Side-chain replacements in a minibinder against a bacterial calcineurin-like phosphoesterase

This site asks a binder to accommodate histidines and acidic groups alongside arginines and aromatic rings, covering nonpolar surface without leaving polar groups short of partners. The target was a bacterial calcineurin-like phosphoesterase domain-containing protein, and the binder was a helical minibinder of 84 residues. All structures and binding effects here were computed, and however plausible, none was measured.

Target sequence: MLFGILADSHGLSDKLRKGIAVLKERHADEILQLGDVADTLRPDTVDECISLLIENRIRGVMGNHEYSLVMHHFKRYPERFLETTKQYVQSLPRRIIEGDICFTHFSPSGGIYGLFAPTDEQNYEETIKASRWPIIVNGHSHDPRIYRQLNGVVEDVGIQPNVAHRLDKESRYILTCGALEDSYCAMLDLTSRRFEIILLE

Starting binder sequence: GLSDEELLAKYKAKFKAKGADPDEEKIDNLIFLLVSLIMIAEADAAQGLEGEVSEAQILKDIAAEYSKSNKEISKLLSSVADSL

Co-folded model of the target and the binder:
Amino acid sequence: MLFGILADSHGLSDKLRKGIAVLKERHADEILQLGDVADTLRPDTVDECISLLIENRIRGVMGNHEYSLVMHHFKRYPERFLETTKQYVQSLPRRIIEGDICFTHFSPSGGIYGLFAPTDEQNYEETIKASRWPIIVNGHSHDPRIYRQLNGVVEDVGIQPNVAHRLDKESRYILTCGALEDSYCAMLDLTSRRFEIILLE
Amino acid sequence: GLSDEELLAKYKAKFKAKGADPDEEKIDNLIFLLVSLIMIAEADAAQGLEGEVSEAQILKDIAAEYSKSNKEISKLLSSVADSL
């Protein structure tokens, strides 16, 4: 199973379109969106971004901007958004479980608010150690990253864009795909156990 | 904690005190994002899904989110966070 992974396009429909195209050219078996595809500060592109997800049969999880749209914009301005947009966003789960993998916007807990920037490294260590799933795949921080727990040691193992990293069976991981807004997306190959951050041209 | 309406009123006043127009669409949308995150962070903590997070930290986290794409919004959020 080869997953294409994208997140955090933040209403930039051209970035979203380009990411989808690249992941298809890489022969992803399925593309998952990990939230913040829309941006509450760009309400005029919400319908376009969500329509791109629907047209390409992309399922995913709720990010904090999608949550905010459900709680405020869709209630206050329901006429500004397509019914298909509202239905797609309102139906988003907080996480998707695929075997040993938890796909989420931020944390495997099912909460909407969670893992942030390097200043939260202690939260990453606690999360990776406590998780039911040995592999967590997330977005949210906009910071493409691989955290690994091996033999009780949790560390940022670094990434190199466009280079696949092997995922050891003995290790636990948090895999952060980065933001499409910053021209990042990712591939996760379960057959070869490789994770690659893709920097779009 | 405060209701949705009470939080909206609180932050409209705080953003106005920092020179932002809370009736401008961008600022209005920013306040909705902020209030929705405060409310879900409280709900997630109450359900034991996440730890408690202060409103100041939520403002700083949103500020970090916009630090590259919208420096004015990021600076405004940090300024409001510092005033708490």
């Amino acid at each position: 199973m080869l997953f294409g992974i994208l997140a955090d396009s933040h209403g930039l429909s051209d970035k979203l379109r380009k990411g989808i195209a690249v992941l298809k050219e890489r022969h992803a078996d399925e593309i998952l969106q990990l939230g913040d595809v829309a941006d509450t500060l760009r309400p005029d592109t919400v319908d376009e971004c969500i329509s791109l997800l629907i047209e390409n049969r992309i399922r995913g999880v709720m990010g904090n901007h999608e949550y905010s749209l459900v709680m405020h914009h869709f209630k206050r301005y329901p006429e500004r958004f397509l019914e298909t947009t509202k239905q797609y966003v309102q139906s988003l789960p907080r996480r998707i479980i695929e075997g040993d993998i938890c796909f989420t916007h931020f944390s495997p807990s099912g909460g909407i608010y969670g893992l942030f920037a390097p200043t939260d490294e202690q939260n990453y260590e606690e999360t990776i150690k406590a998780s039911r799933w040995p592999i967590i795949v997330n977005g949210h921080s906009h910071d493409p990253r691989i955290y690994r727990q091996l033999n009780g040691v949790v560390e940022d193992v670094g990434i190199q864009p466009n280079v696949a990293h092997r995922l050891d069976k003995e290790s636990r991981y948090i895999l952060t795909c980065g933001a499409l807004e910053d021209s990042y997306c990712a591939m996760l190959d379960l057959t070869s156990r490789r994770f690659e951050i893709i920097l779009l041209e | 904690g405060l209701s949705d309406e009470e939080l909206l009123a609180k932050y409209k006043a705080k953003f106005k005190a920092k020179g932002a127009d809370p009736d401008e669409e961008k600022i209005d949308n920013l306040i909705f994002l902020l209030v929705s995150l405060i409310m879900i962070a409280e709900a997630d903590a109450a359900q034991g899904l996440e730890g408690e997070v202060s409103e100041a930290q939520i403002l700083k986290d949103i500020a970090a989110e916009y630090s590259k794409s919208n420096k004015e919004i990021s600076k405004l959020l940090s300024s409001v966070a510092d005033s708490l």

Each round began from the parent sequence, meaning the best design up to that point.

Round 1 made L37P in the binder's second helix, where Leu37 rested against target Asn64. The variant was expected to bind more weakly than the parent sequence. Pro37 found no lasting contact, binder Ser36 lost target Ser68, and binder Asp44 lost its salt bridge to target Arg94. Proline lacks a backbone amide hydrogen and probably distorted the helix.

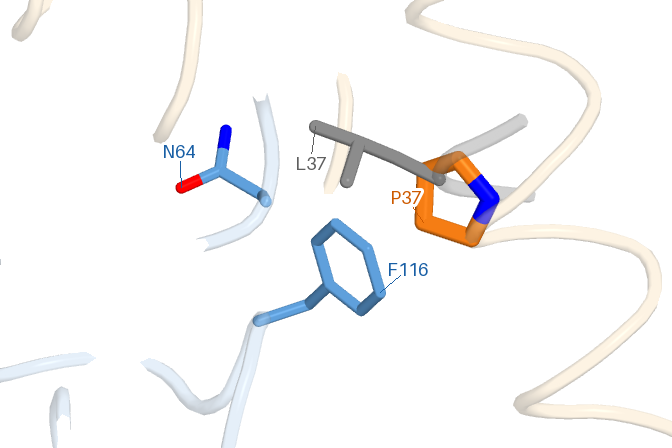
L37P near target Asn64 and Phe116, with the old side chain gray, the new one orange and target residues blue. Throughout, dashed lines are the polar contacts of just the one model drawn; the text goes by what most predictions agree on, which may be fewer bonds.

Round 2 made E65L in the third helix. Binder Glu65 hydrogen-bonded to target His10 and His65, close to the like charges of target Asp36 and Asp39. Predicted binding worsened greatly. Leu65 touched only target Phe116, suggesting that the polar contacts were worth more than any relief from charge repulsion.

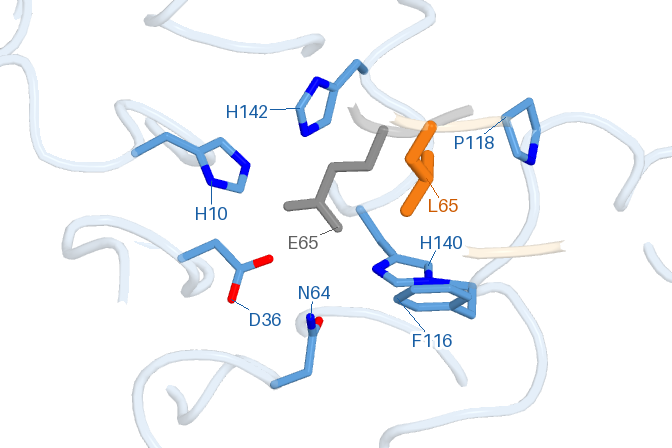
E65L among target residues including His10, Asp36 and Phe116.

Round 3 tried E65Y, replacing the same histidine-bound glutamate. According to the prediction, this made the binder much worse at holding the target. Tyr65 lay against target Phe116 and His142 and hydrogen-bonded to Glu181, while binder Tyr66 lost its hydrogen bond to target Asp39. The new contacts apparently could not substitute for those of the carboxylate.

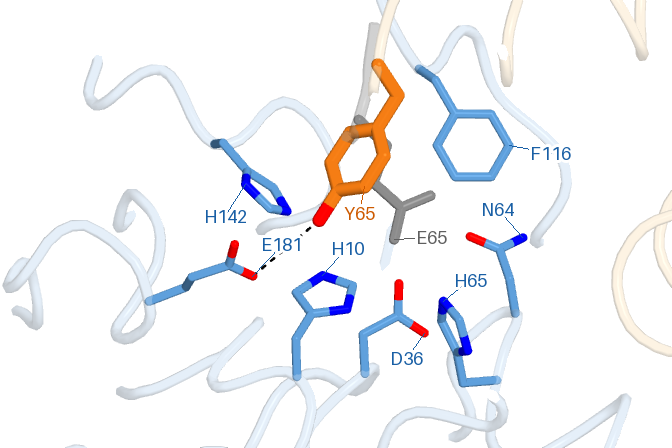
E65Y with target His10, His65, Phe116, His142 and Glu181.

Round 4 made S69E in the third helix, where Ser69 grazed target Glu181. The complex was predicted to form less readily. Glu69 made a salt bridge with target Arg42 but also sat near Glu181, and that repulsion may have outweighed the attraction.

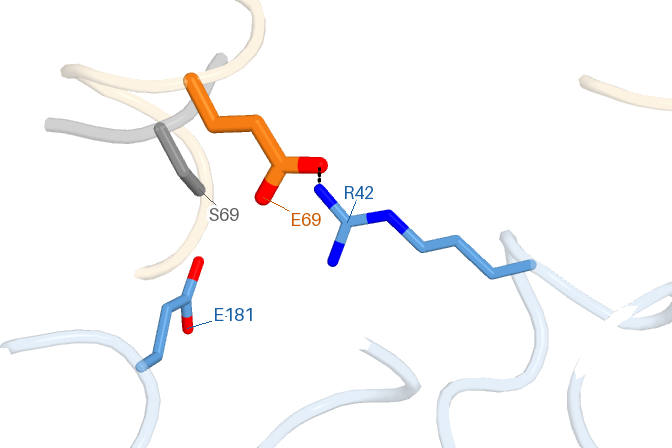
S69E beside target Arg42 and Glu181.

Round 5 combined E25T/L33N/L37D/D61P. In the second helix, Glu25 paired with target Arg80, and Leu33 and Leu37 touched target His65 and Asn64, respectively. In the third, Asp61 contacted target Tyr113 and Phe116. I judged the set a heavy loser for predicted binding. The binder could not be placed reliably on the target. Polar replacements for the leucines and a proline within a helix were plausible causes, but could not be separated.

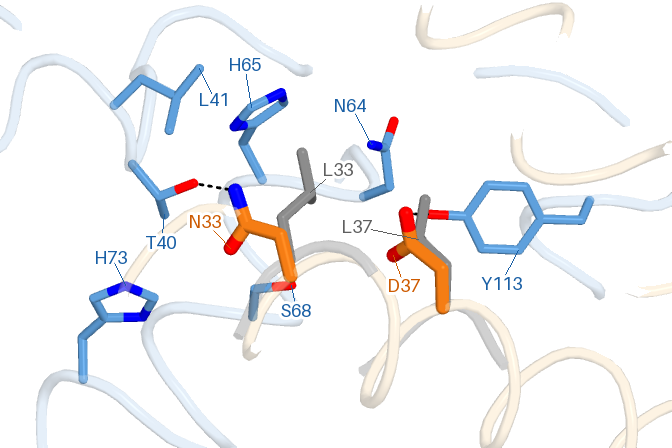
L33N/L37D among target residues including Leu41, Asn64 and His65.

Round 6 made Q57R in the third helix, where Gln57 only brushed target Tyr113. Our model estimated that it boosted binding, and it entered the parent sequence. Arg57 lay against target Leu115, and binder Glu65 gained packing against target His65. The longer side chain probably reached surface that glutamine could not.

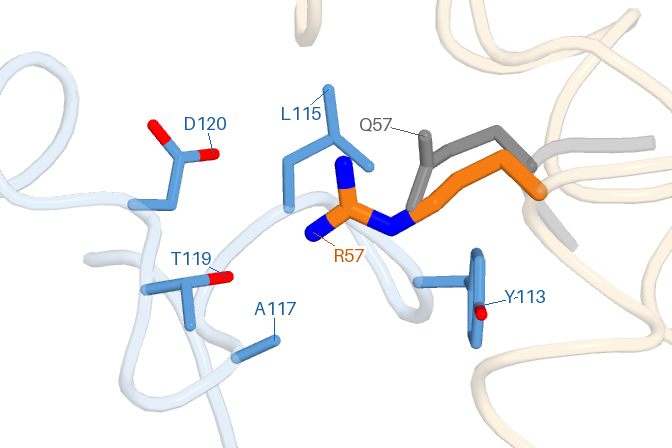
Q57R near target Tyr113, Leu115 and Asp120.

Round 7 combined L33D/E50V/E65D/K68D. Binder Leu33 touched target His65, and loop residue Glu50 hydrogen-bonded to target Ser107 and Ser109. In the third helix, Glu65 held target His10 and His65, and Lys68 paired with target Asp182. The variant was expected to bind far more weakly than the parent sequence. Asp33 hydrogen-bonded to target Thr40, Ser68 and His73, but Val50 scarcely reached target Tyr113, and Asp65 and Asp68 had no stable partners. Aspartate may have been too short at position 65, although no replacement was isolated.

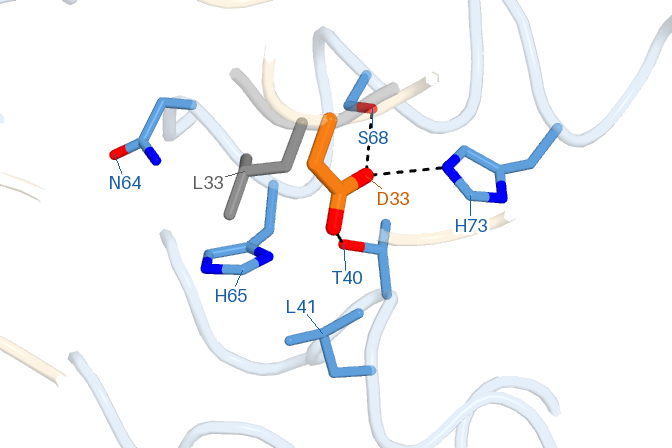
L33D with target Thr40, His65, Ser68 and His73.

Round 8 made Y66K in the third helix. Binder Tyr66 hydrogen-bonded to target Asp39 and leaned on Leu41. Predicted binding improved, and the replacement was kept. Lys66 formed a salt bridge with Asp39 and still touched Leu41, so a charged tip on a nonpolar stem seemed to suit both neighbours. The gain came although binder Glu65 lost its hydrogen bond to target His10.

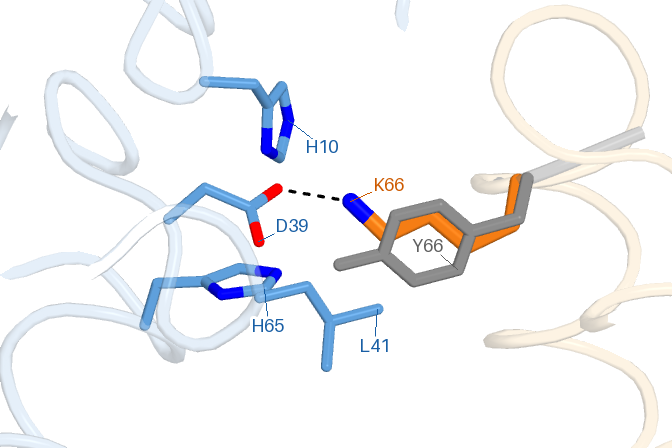
Y66K beside target His10, Asp39, Leu41 and His65.

Round 9 made D61R, where binder Asp61 lay against target Tyr113 and hydrogen-bonded to it. According to the prediction, the binder became worse at holding the target. Arg61 touched target Phe116 instead, and binder Glu50 lost target Phe106 and Ser107. A long cationic side chain may have fitted poorly here, but the contacts did not settle the cause.

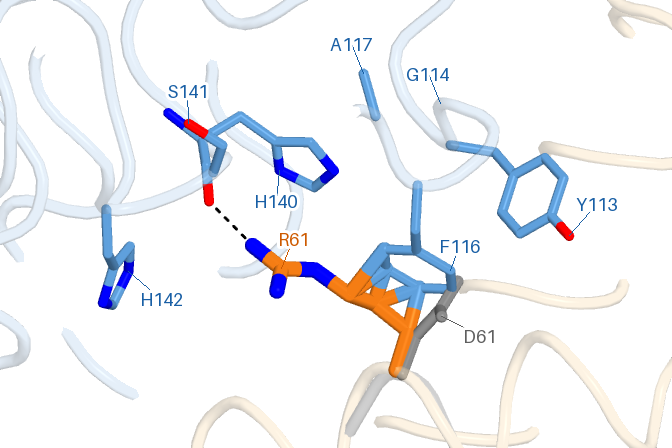
D61R near target Tyr113, Phe116 and His142.

Round 10 made L49I in the binder loop, where the Leu49 backbone hydrogen-bonded to target Ser109. The complex was predicted to form about as readily, and the parent sequence stayed unchanged. Ile49 kept that bond and also rested against Ser109. A backbone interaction presumably depended little on which isomer was present.

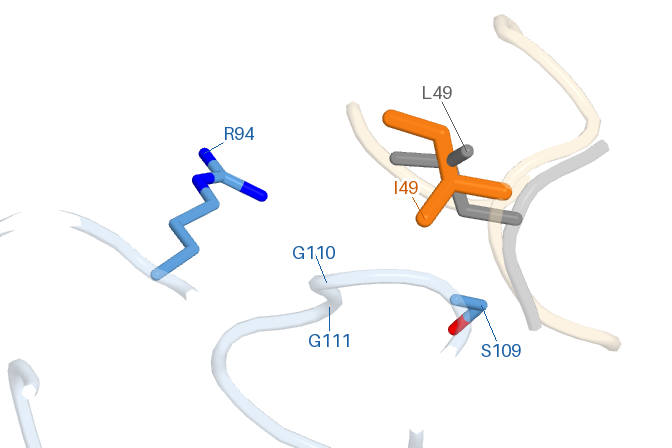
L49I with target Arg94, Ser109, Gly110 and Gly111.

Round 11 made A41I in the second helix, where Ala41 lightly touched target Tyr113. I counted it a major loser for modelled binding. Ile41 pressed against Tyr113, but binder Asp44 lost target Gly111 and binder Glu50 lost target Phe106 and Ser107. The branched side chain may have wedged the neighbouring surfaces apart.

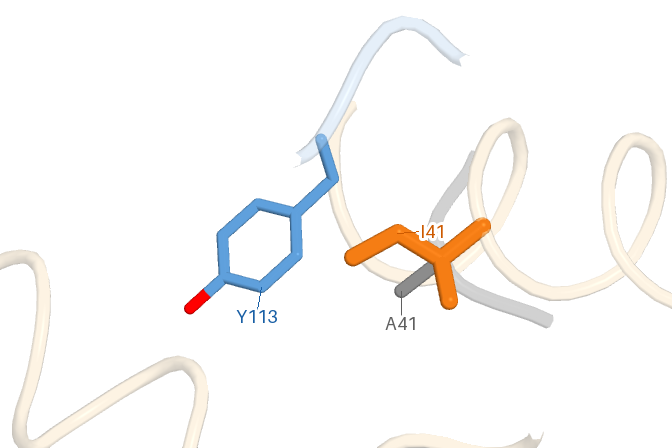
A41I beside target Tyr113.

Round 12 combined N29Y/F32L/K60R/D61S. In the second helix, Asn29 hydrogen-bonded to target His73 and the Thr40 backbone, and Phe32 lay on target His72 and Arg76. In the third, Lys60 had no steady partner and Asp61 bonded to target Tyr113. Our model estimated that the set boosted binding, and all four replacements were carried forward. Tyr29 nestled among target Thr40, Pro43, His73, Tyr77 and Phe81. Leu32 touched target His72, His73 and Arg76, Ser61 met target Phe116, and Arg60 remained free. Filling the largely aromatic pocket around Tyr29 was an appealing explanation, but no variant tested it alone.

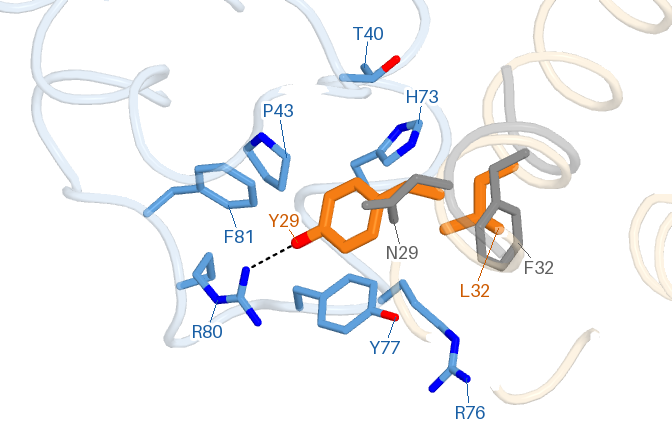
N29Y/F32L with target Thr40, Pro43, His73, Arg76, Tyr77 and Phe81.

Round 13 combined L32Y/S36F/L49F/I58V. Binder Leu32 touched target His72, His73 and Arg76, and binder Ser36 hydrogen-bonded to target Ser68 and His72. Leu49 in the loop and Ile58 in the third helix had no lasting contacts. The variant was expected to bind far more weakly than the parent sequence. Tyr32 retained only His72, and Phe36 traded the hydrogen bonds for packing against target Ser68, Met71 and His72. Phe49 reached target Ser109 and Gly111, while Val58 skimmed target Tyr113. Crowding at position 36 was one possible cause among several.

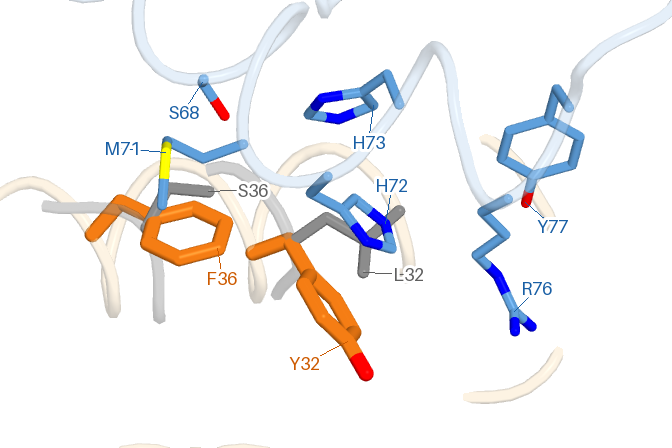
L32Y/S36F near target Ser68, Met71, His72 and Arg76.

Round 14 returned to L49I, with binder Leu49 now lacking a regular partner. Predicted binding held about level, and the replacement was not kept. Ile49 touched target Ser109, and the backbone of binder Ser54 bonded to target Tyr113, but binder Asp44 lost target Gly111 and Ile112. Gains and losses may have cancelled.

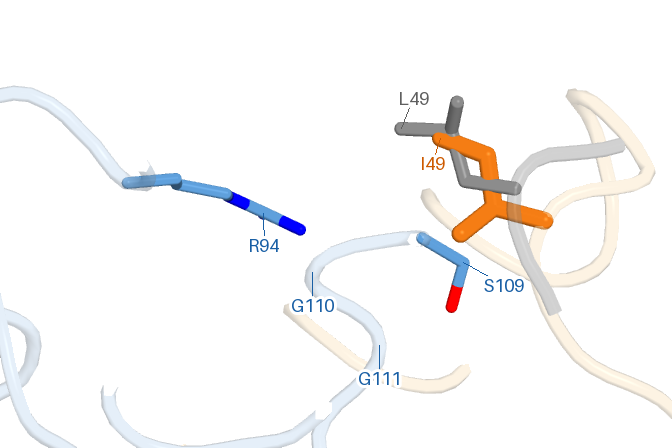
L49I near target Arg94 and the Ser109 to Gly111 segment.

Round 15 combined D28E/Y29N/L32Y/E50W. In the second helix, Asp28 paired with target Arg76 and hydrogen-bonded to Tyr77, Tyr29 filled its pocket, and Leu32 touched target His72, His73 and Arg76. Binder Glu50 contacted target Gly111 and Tyr113. According to the prediction, the set made the binder worse at holding the target. Glu28 lost the salt bridge, and Asn29 regained its earlier hydrogen bonds but gave up the pocket packing. Tyr32 and Trp50 kept the same neighbours, though without the hydrogen bond to the Tyr113 backbone. The losses at positions 28 and 29 may have contributed, but their shares were unresolved.

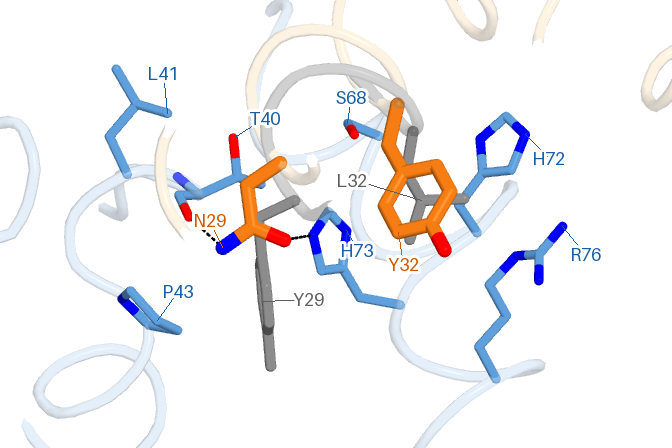
Y29N/L32Y with target Thr40, Pro43, His72, His73 and Arg76.

The best design came from round 12 and carried N29Y/F32L/Q57R/K60R/D61S/Y66K. It was predicted to bind far better than the starting binder, with a confidently modelled interface.

Final binder sequence: GLSDEELLAKYKAKFKAKGADPDEEKIDYLILLLVSLIMIAEADAAQGLEGEVSEARILRSIAAEKSKSNKEISKLLSSVADSL

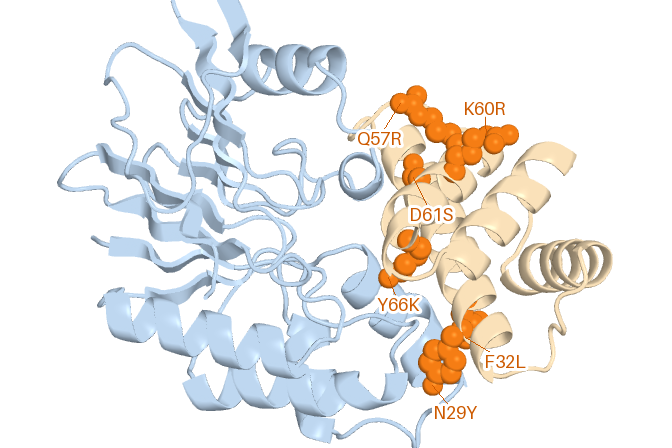
The whole final complex, with the target pale blue, the binder pale orange and side chains that differ from the start as orange spheres.

The predictions favored an interface carried by the binder's second and third helices. On the third, single replacements supported glutamate at 65, bonded to target His65, lysine at 66 against target Asp39 and Leu41, and arginine at 57, which ended up on target Pro118. On the second, they favored leucine over proline at 37 and a small alanine over isoleucine at 41. Evidence from combined replacements was less direct. It pointed to tyrosine at 29 beside target Tyr77 and Phe81, aspartate at 28 facing target Arg76, leucines at 32 and 33, and serines at 36 and 61. Loop position 49 accepted leucine or isoleucine. The predictions argued against proline in the contact helices, leucine or tyrosine at 65, arginine at 61, added bulk at 41 and possibly 36, and an acid at 69 beside target Glu181.